# Reshaping a minibinder for a glyoxalase-like target

The surface that this binder covered was mostly β-sheet: an exposed strand at the start of the target chain, a hydrophobic patch bordered by charged side chains, and a neighbouring loop. It belonged to a putative enzyme from Actinomycetes, related to lactoylglutathione lyase. All structures and binding outcomes here were computed, not measured.

Target sequence: MNVFIPVEDVGKAIEFYGLPVRFRDGDRFALLEGGIGLAGPDEHLTGSTAVCLKTEDLARAVQDLLDRGGALVRGPEAGPHETRAVLRDPSGNLFVLYSPGGSR

Starting binder, 63 residues: MEREVELDDGRKVRVRLRRFEPGDEILYIVKLEVNGEVPGAAFIDEDSLEEDLKEFANQVASQ

Structure prediction before any mutation:
């Protein structure tokens, strides 16, 4: 199950997240690899569930997303099973990046 | 198409489903509809539709 998040522009969100596109319907929505769905304004999504995205290299992924217009909200912080960071995308959605403990 | 989903707490919610066949997969776009709003939406694989639909509805309704 892959939840949608509301974005201001599907094409720009695809560029921000940098994940391969499994399926896209114009500016209405897209499904990306990694389990994220993007819903454009015409889908009228009024809420979202926080999305968690896995990465093998958290520090690099955080830097890449900052360079592409994201904002770091919390972390990176190490936990007992993973390291994680909370970011905000250009549309204002919070999401979590994580690297499992013992990554790689 | 629309369905009514019974939550774990006995409440019933309405969902809208739209079927896709991208390539050789069958997926559903699901929107939870509450009082004219769409507080959540998801892609759900056909193979797990009934179980994931219930999980999705409970998850969104508990927010």
């Amino acid at each position: 199950m892959n939840v949608f998040i509301p974005v201001e522009d599907v094409g720009k969100a695809i560029e921000f997240y940098g994940l391969p596109v499994r399926f896209r319907d114009g500016d209405r929505f897209a499904l990306l690899e990694g389990g994220i769905g993007l819903a454009g304004p015409d889908e009228h999504l009024t809420g979202s569930t926080a999305v968690c995205l896995k990465t093998e290299d958290l520090a690099r992924a955080v830097q890449d997303l900052l360079d592409r217009g994201g904002a770091l909200v919390r972390g990176p912080e190490a936990g007992p099973h993973e390291t994680r960071a909370v970011l905000r995308d250009p549309s204002g959605n919070l999401f979590v990046l994580y690297s499992p403990g013992g990554s790689r | 198409m629309e369905r009514e989903v019974e939550l774990d707490d006995g409440r019933k919610v309405r969902v809208r489903l739209r079927r896709f066949e991208p390539g050789d997969e069958i997926l559903y776009i699901v929107k939870l509809e509450v009082n004219g709003e769409v507080p959540g939406a998801a892609f759900i694989d056909e193979d797990s539709l009934e179980e994931d639909l219930k999980e999705f509805a409970n998850q969104v309704a508990s927010q």

The binder's fourth strand made backbone hydrogen bonds with target N2, F4 and T46. Its second and third strands lay against target F4, F23 and F29, its helix covered target M1, and salt bridges reached target R22, D25 and E43. Each round made one or more swaps in the best binder so far, the incumbent.

## Round 1: Position 39

With P to A at position 39, in the fourth strand, the design was predicted to bind worse. The proline had only brushed the target loop from L45 to S48, yet the alanine variant could not be placed reliably. Those light contacts did not explain the loss, and the starting design stayed.

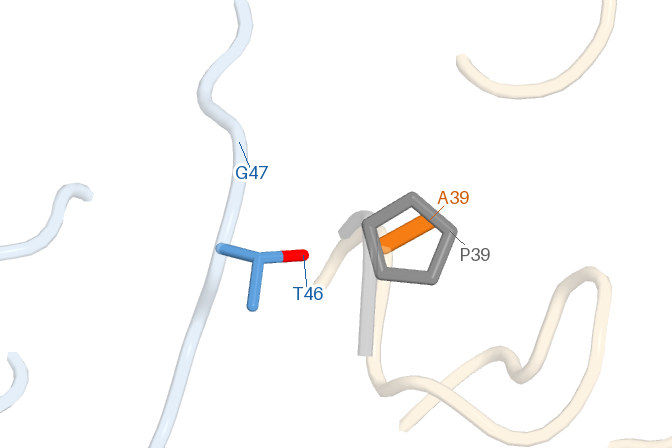
P to A at position 39, with the old side chain in gray, the new one in orange, and target T46 and G47 in blue. The close-ups each come from a single predicted structure, whose polar contacts are dashed; only those that persist from model to model count as bonds in the text.

## Round 2: Position 42

A to V at position 42, along the same strand, left the score about level. Alanine had rested on target M1 and V3, and the larger valine also reached N2. Elsewhere, binder K31 stopped packing against target E43. The swap was not kept.

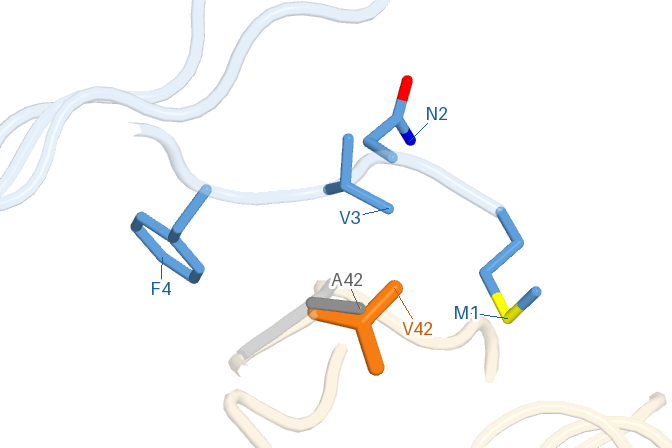
A to V at position 42, beside target M1, N2, V3 and F4.

## Round 3: Position 41

A to M at position 41, also in the fourth strand, was far superior by the score. Alanine had touched target F4 and shared a backbone hydrogen bond with it. Methionine kept both interactions and extended to target A39, E43 and L45, although binder A42 lost its packing against target M1.

The long, flexible, nonpolar side chain probably filled space that a methyl group had left empty. This design became the incumbent.

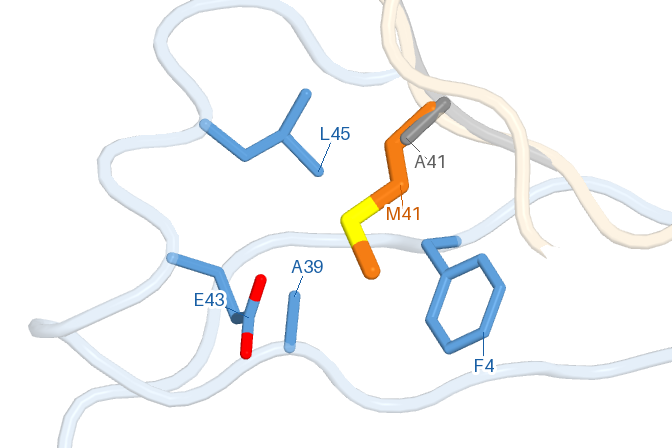
A to M at position 41, among target F4, A39, E43 and L45.

## Round 4: Position 20

After F to K at position 20, in the second strand, predicted binding was about the same. The ring had lain against target F23 and L31; lysine stayed against F23 and formed a salt bridge with target D25. The charge pair may have offset the lost aromatic surface. The incumbent kept F20.

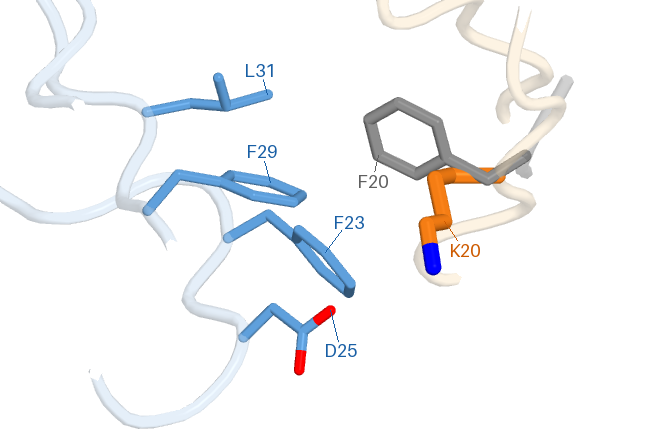
F to K at position 20, with target F23, D25, F29 and L31.

## Round 5: Position 25

E to R at position 25, in a binder loop, was inferior by the score. Glutamate had paired with target R22, whereas arginine found no lasting partner. Removing a negative charge beside that positive side chain was the likely cost, and the swap was dropped.

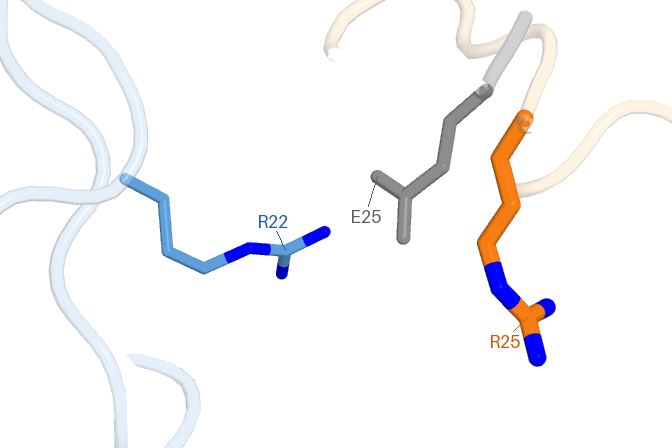
E to R at position 25, near target R22.

## Round 6: Positions 29, 38 and 40

This round combined I to S at position 29, V to H at position 38 and G to L at position 40, and the design was predicted to bind far worse. In the third strand, isoleucine had covered target F4 and F29. In the fourth, valine had leaned on target L45 and hydrogen-bonded through its backbone to T46, while glycine grazed L45.

No dependable arrangement of the complex emerged. Lost hydrophobic packing and crowding were both plausible causes, but no single swap could be blamed, and none was kept.

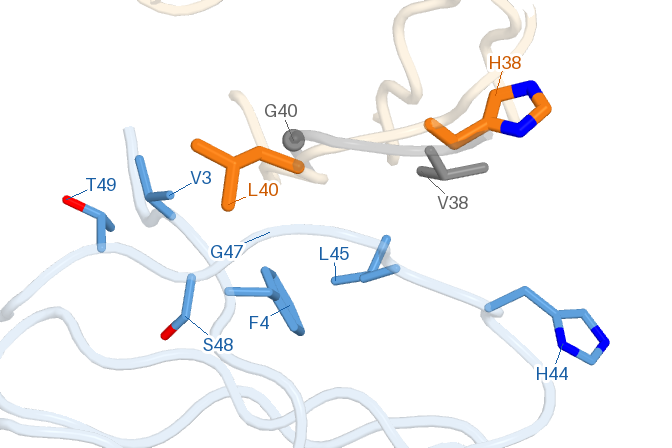
V to H at position 38 and G to L at position 40, with target residues including V3, F4, H44 and L45.

## Round 7: Positions 20, 37 and 41

Together, F to Y at position 20, E to R at position 37 and M to A at position 41 were inferior by the score. Tyrosine met target F23 and F29 in place of F23 and L31, and position 37 still only skimmed target T46. Alanine gave up methionine's reach to target A39, E43 and L45, which round 3 suggested was the main cost. The incumbent stood.

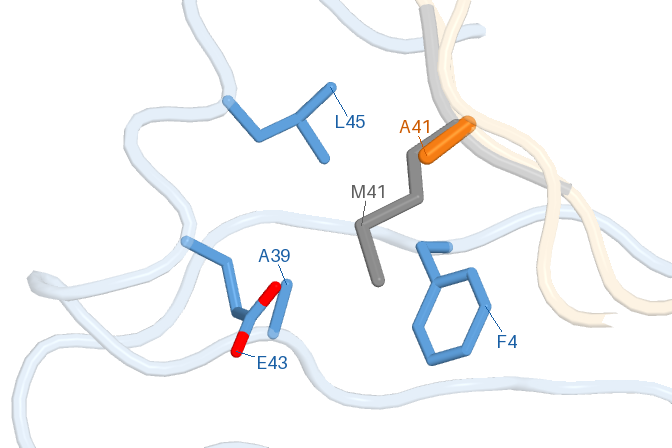
M to A at position 41, among target F4, A39, E43 and L45.

## Round 8: Positions 38, 39 and 41

The fourth strand took V to L at position 38, P to V at position 39 and M to R at position 41, and the result was predicted to bind far worse. The old residues had run along the target's L45 loop and onto F4; the new ones had no trustworthy placement. Putting a charge into methionine's largely nonpolar site may have been costly, though this round did not isolate that swap. All three were discarded.

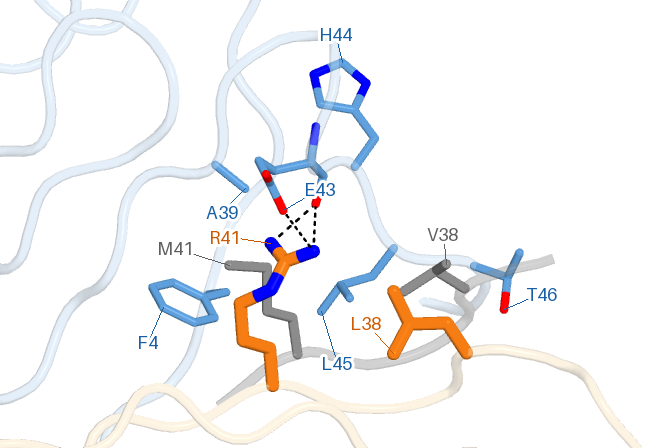
M to R at position 41 and V to L at position 38, with target F4, A39 and E43 through T46.

## Round 9: Position 40

G to T at position 40 was far inferior by the score. Where glycine had hardly met target L45, threonine pressed on target V3 and hydrogen-bonded to the backbone of F4. Binder E37 also gained packing against target T46, and binder P39 a backbone hydrogen bond with target G47.

These added contacts did not account for the result. Perhaps the strand needed glycine's small size or backbone freedom, which would also fit round 6. Glycine stayed.

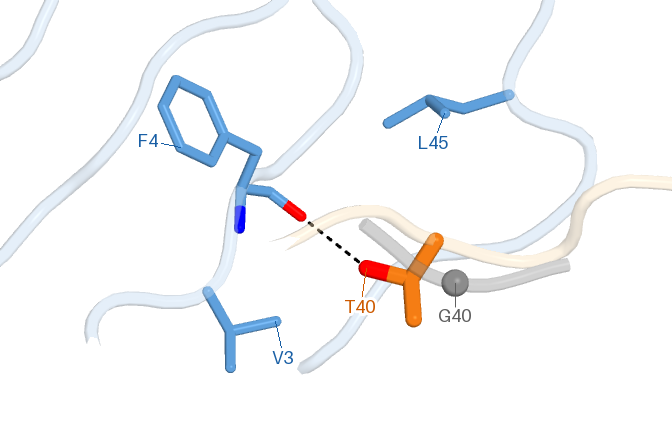
G to T at position 40, beside target V3, F4 and L45.

## Round 10: Position 43

F to Y at position 43, in the fourth strand, made little difference to predicted binding. Both residues shared a backbone hydrogen bond with target N2 and sat against N2, F4 and L31, with tyrosine touching target G35 instead of I36. The hydroxyl seemed tolerated without benefit, and it was not adopted.

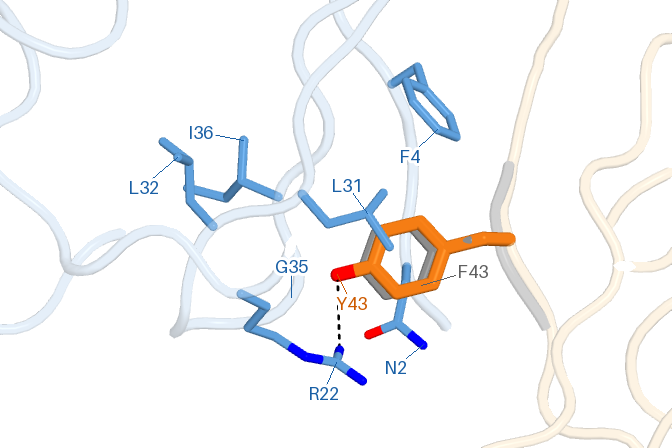
F to Y at position 43, with target residues including N2, F4, L31, G35 and I36.

## Round 11: Positions 22, 25 and 42

With P to E at position 22, E to V at position 25 and A to I at position 42, the design was predicted to bind worse. In the binder loop, position 22 left target F23 and took over the salt bridge to target R22, while valine made no stable contact. Isoleucine packed against target M1, N2 and V3, where alanine's touch had been light. Those gains apparently fell short of compensating for the loop's losses, and the incumbent remained.

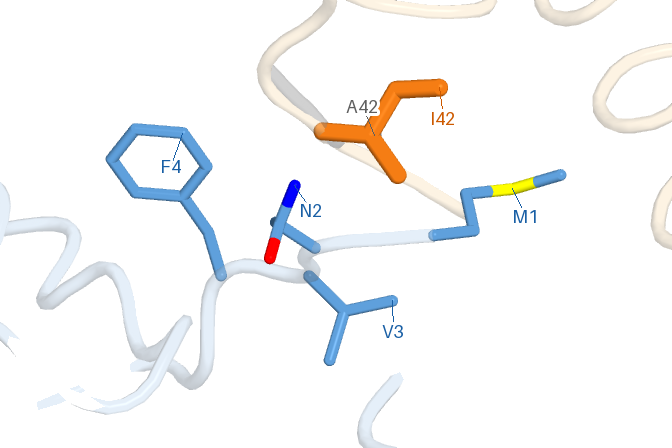
A to I at position 42, beside target M1, N2, V3 and F4.

## Round 12: Positions 27, 39 and 43

L to E at position 27, P to V at position 39 and F to M at position 43 were jointly superior by the score. In the third strand, glutamate kept leucine's faint contact with target R22 but not with L31. Valine brushed the target loop as proline had. Methionine preserved the backbone hydrogen bond to target N2, but its packing narrowed to L31.

Elsewhere, binder A42 and F56 settled against target M1 and V3, respectively, while binder P22 left target F23 and binder E25 lost its bridge to target R22. These mixed changes singled out no cause. All three swaps entered the incumbent.

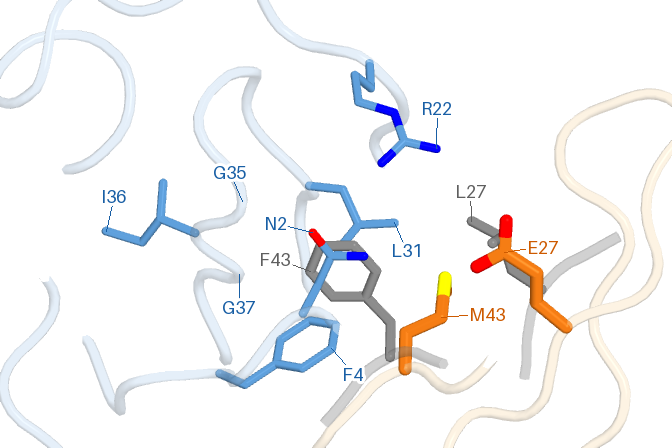
F to M at position 43 and L to E at position 27, with target residues including N2, F4, R22 and L31.

## Round 13: Position 29

I to K at position 29, in the third strand, gave a design predicted to bind better. Like isoleucine, lysine lay against target F29, and it added a salt bridge to target E43 despite approaching the positive target R28. Binder P22 regained target F23, and binder M43 reached target F29.

Lysine probably suited this boundary by offering a hydrocarbon stem to the ring and a charged tip to the acid. It was carried forward.

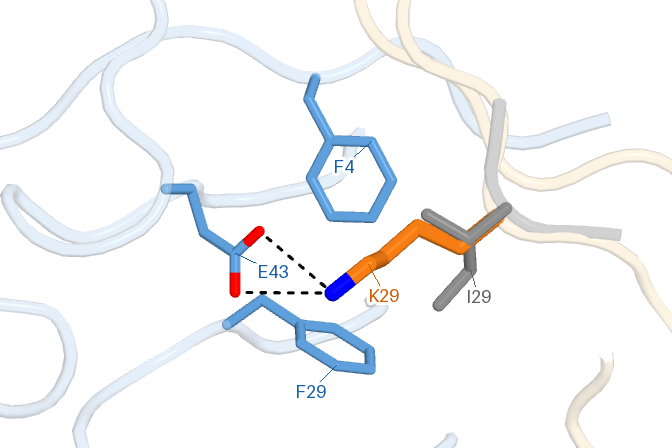
I to K at position 29, with target F4, F29 and E43.

## Round 14: Position 27

E to K at position 27 roughly tied with the incumbent by the score. The glutamate had by now formed a salt bridge with target R22, and lysine held no consistent contact. That bridge therefore seemed to contribute little, though E27 was retained.

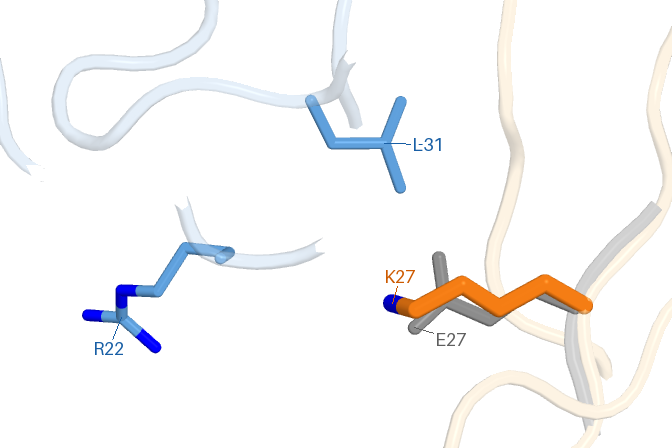
E to K at position 27, near target R22 and L31.

## Round 15: Position 37

E to K at position 37, in the fourth strand, left predicted binding essentially unchanged. Either side chain merely grazed target T46, suggesting that charge mattered little there. The incumbent kept E37.

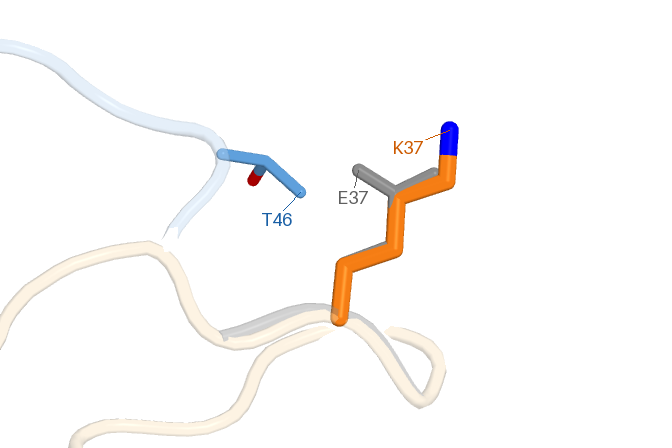
E to K at position 37, near target T46.

## Round 16: Positions 29, 37 and 56

K to W at position 29, E to Q at position 37 and F to Y at position 56 made a design that was inferior by the score. Tryptophan lay against target F29 and E43 but could not form lysine's salt bridge, and binder K31 lost its packing and hydrogen bond with E43, along with its closeness to target R28. Glutamine still skimmed target T46, while tyrosine, in the helix, touched target M1 as well as V3. Disruption around target E43 was a plausible cause, though not an isolated one. None of the swaps was kept.

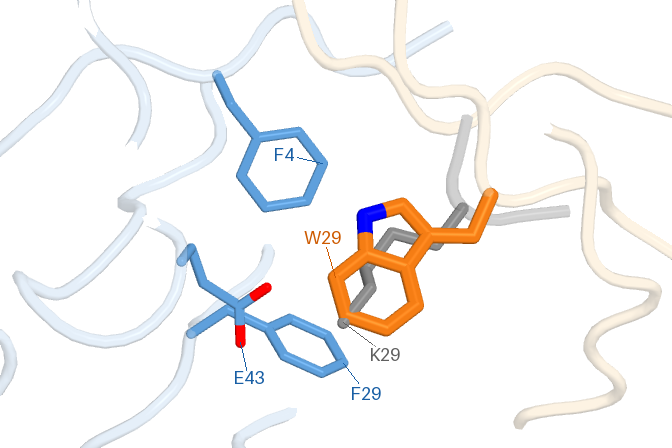
K to W at position 29, with target F4, F29 and E43.

## The resulting design

The best design came from round 13 and was predicted to bind far better than the start, with a confidently modelled interface. Its new residues were E27, K29, V39, M41 and M43.

Final binder: MEREVELDDGRKVRVRLRRFEPGDEIEYKVKLEVNGEVVGMAMIDEDSLEEDLKEFANQVASQ

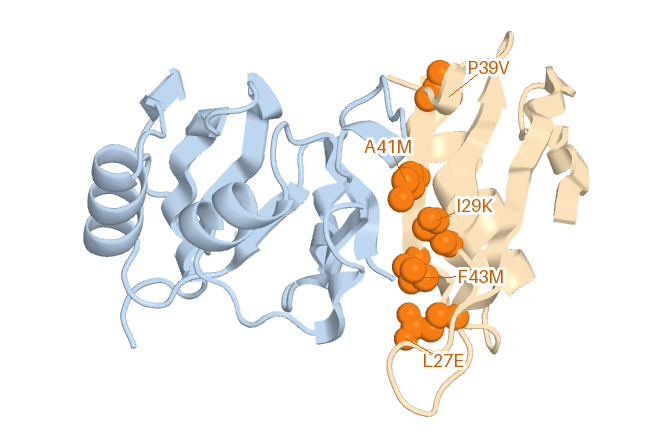
The whole final complex, with the target in pale blue, the binder in pale orange and side chains that differ from the start as orange spheres.

## What this target wanted

The predictions favored a binder strand anchored through the backbone at positions 38, 41 and 43 to target T46, F4 and N2. The clearest side-chain preferences were a long nonpolar methionine at 41, reaching between target F4 and L45, and a lysine at 29, spanning target F29 and E43 alongside binder K31. Position 43 accepted aromatic residues or methionine, and nonpolar binder residues at 20, 22, 38, 42, 44 and 56 completed the packing.

The predictions also favored keeping glycine at 40 and glutamate at 25, while charge at 27 and 37 mattered little. They argued against alanine at 39 or 41 and, less certainly because other swaps came along, against arginine at 41 and serine or tryptophan at 29. Extra contacts alone did not ensure better predicted binding.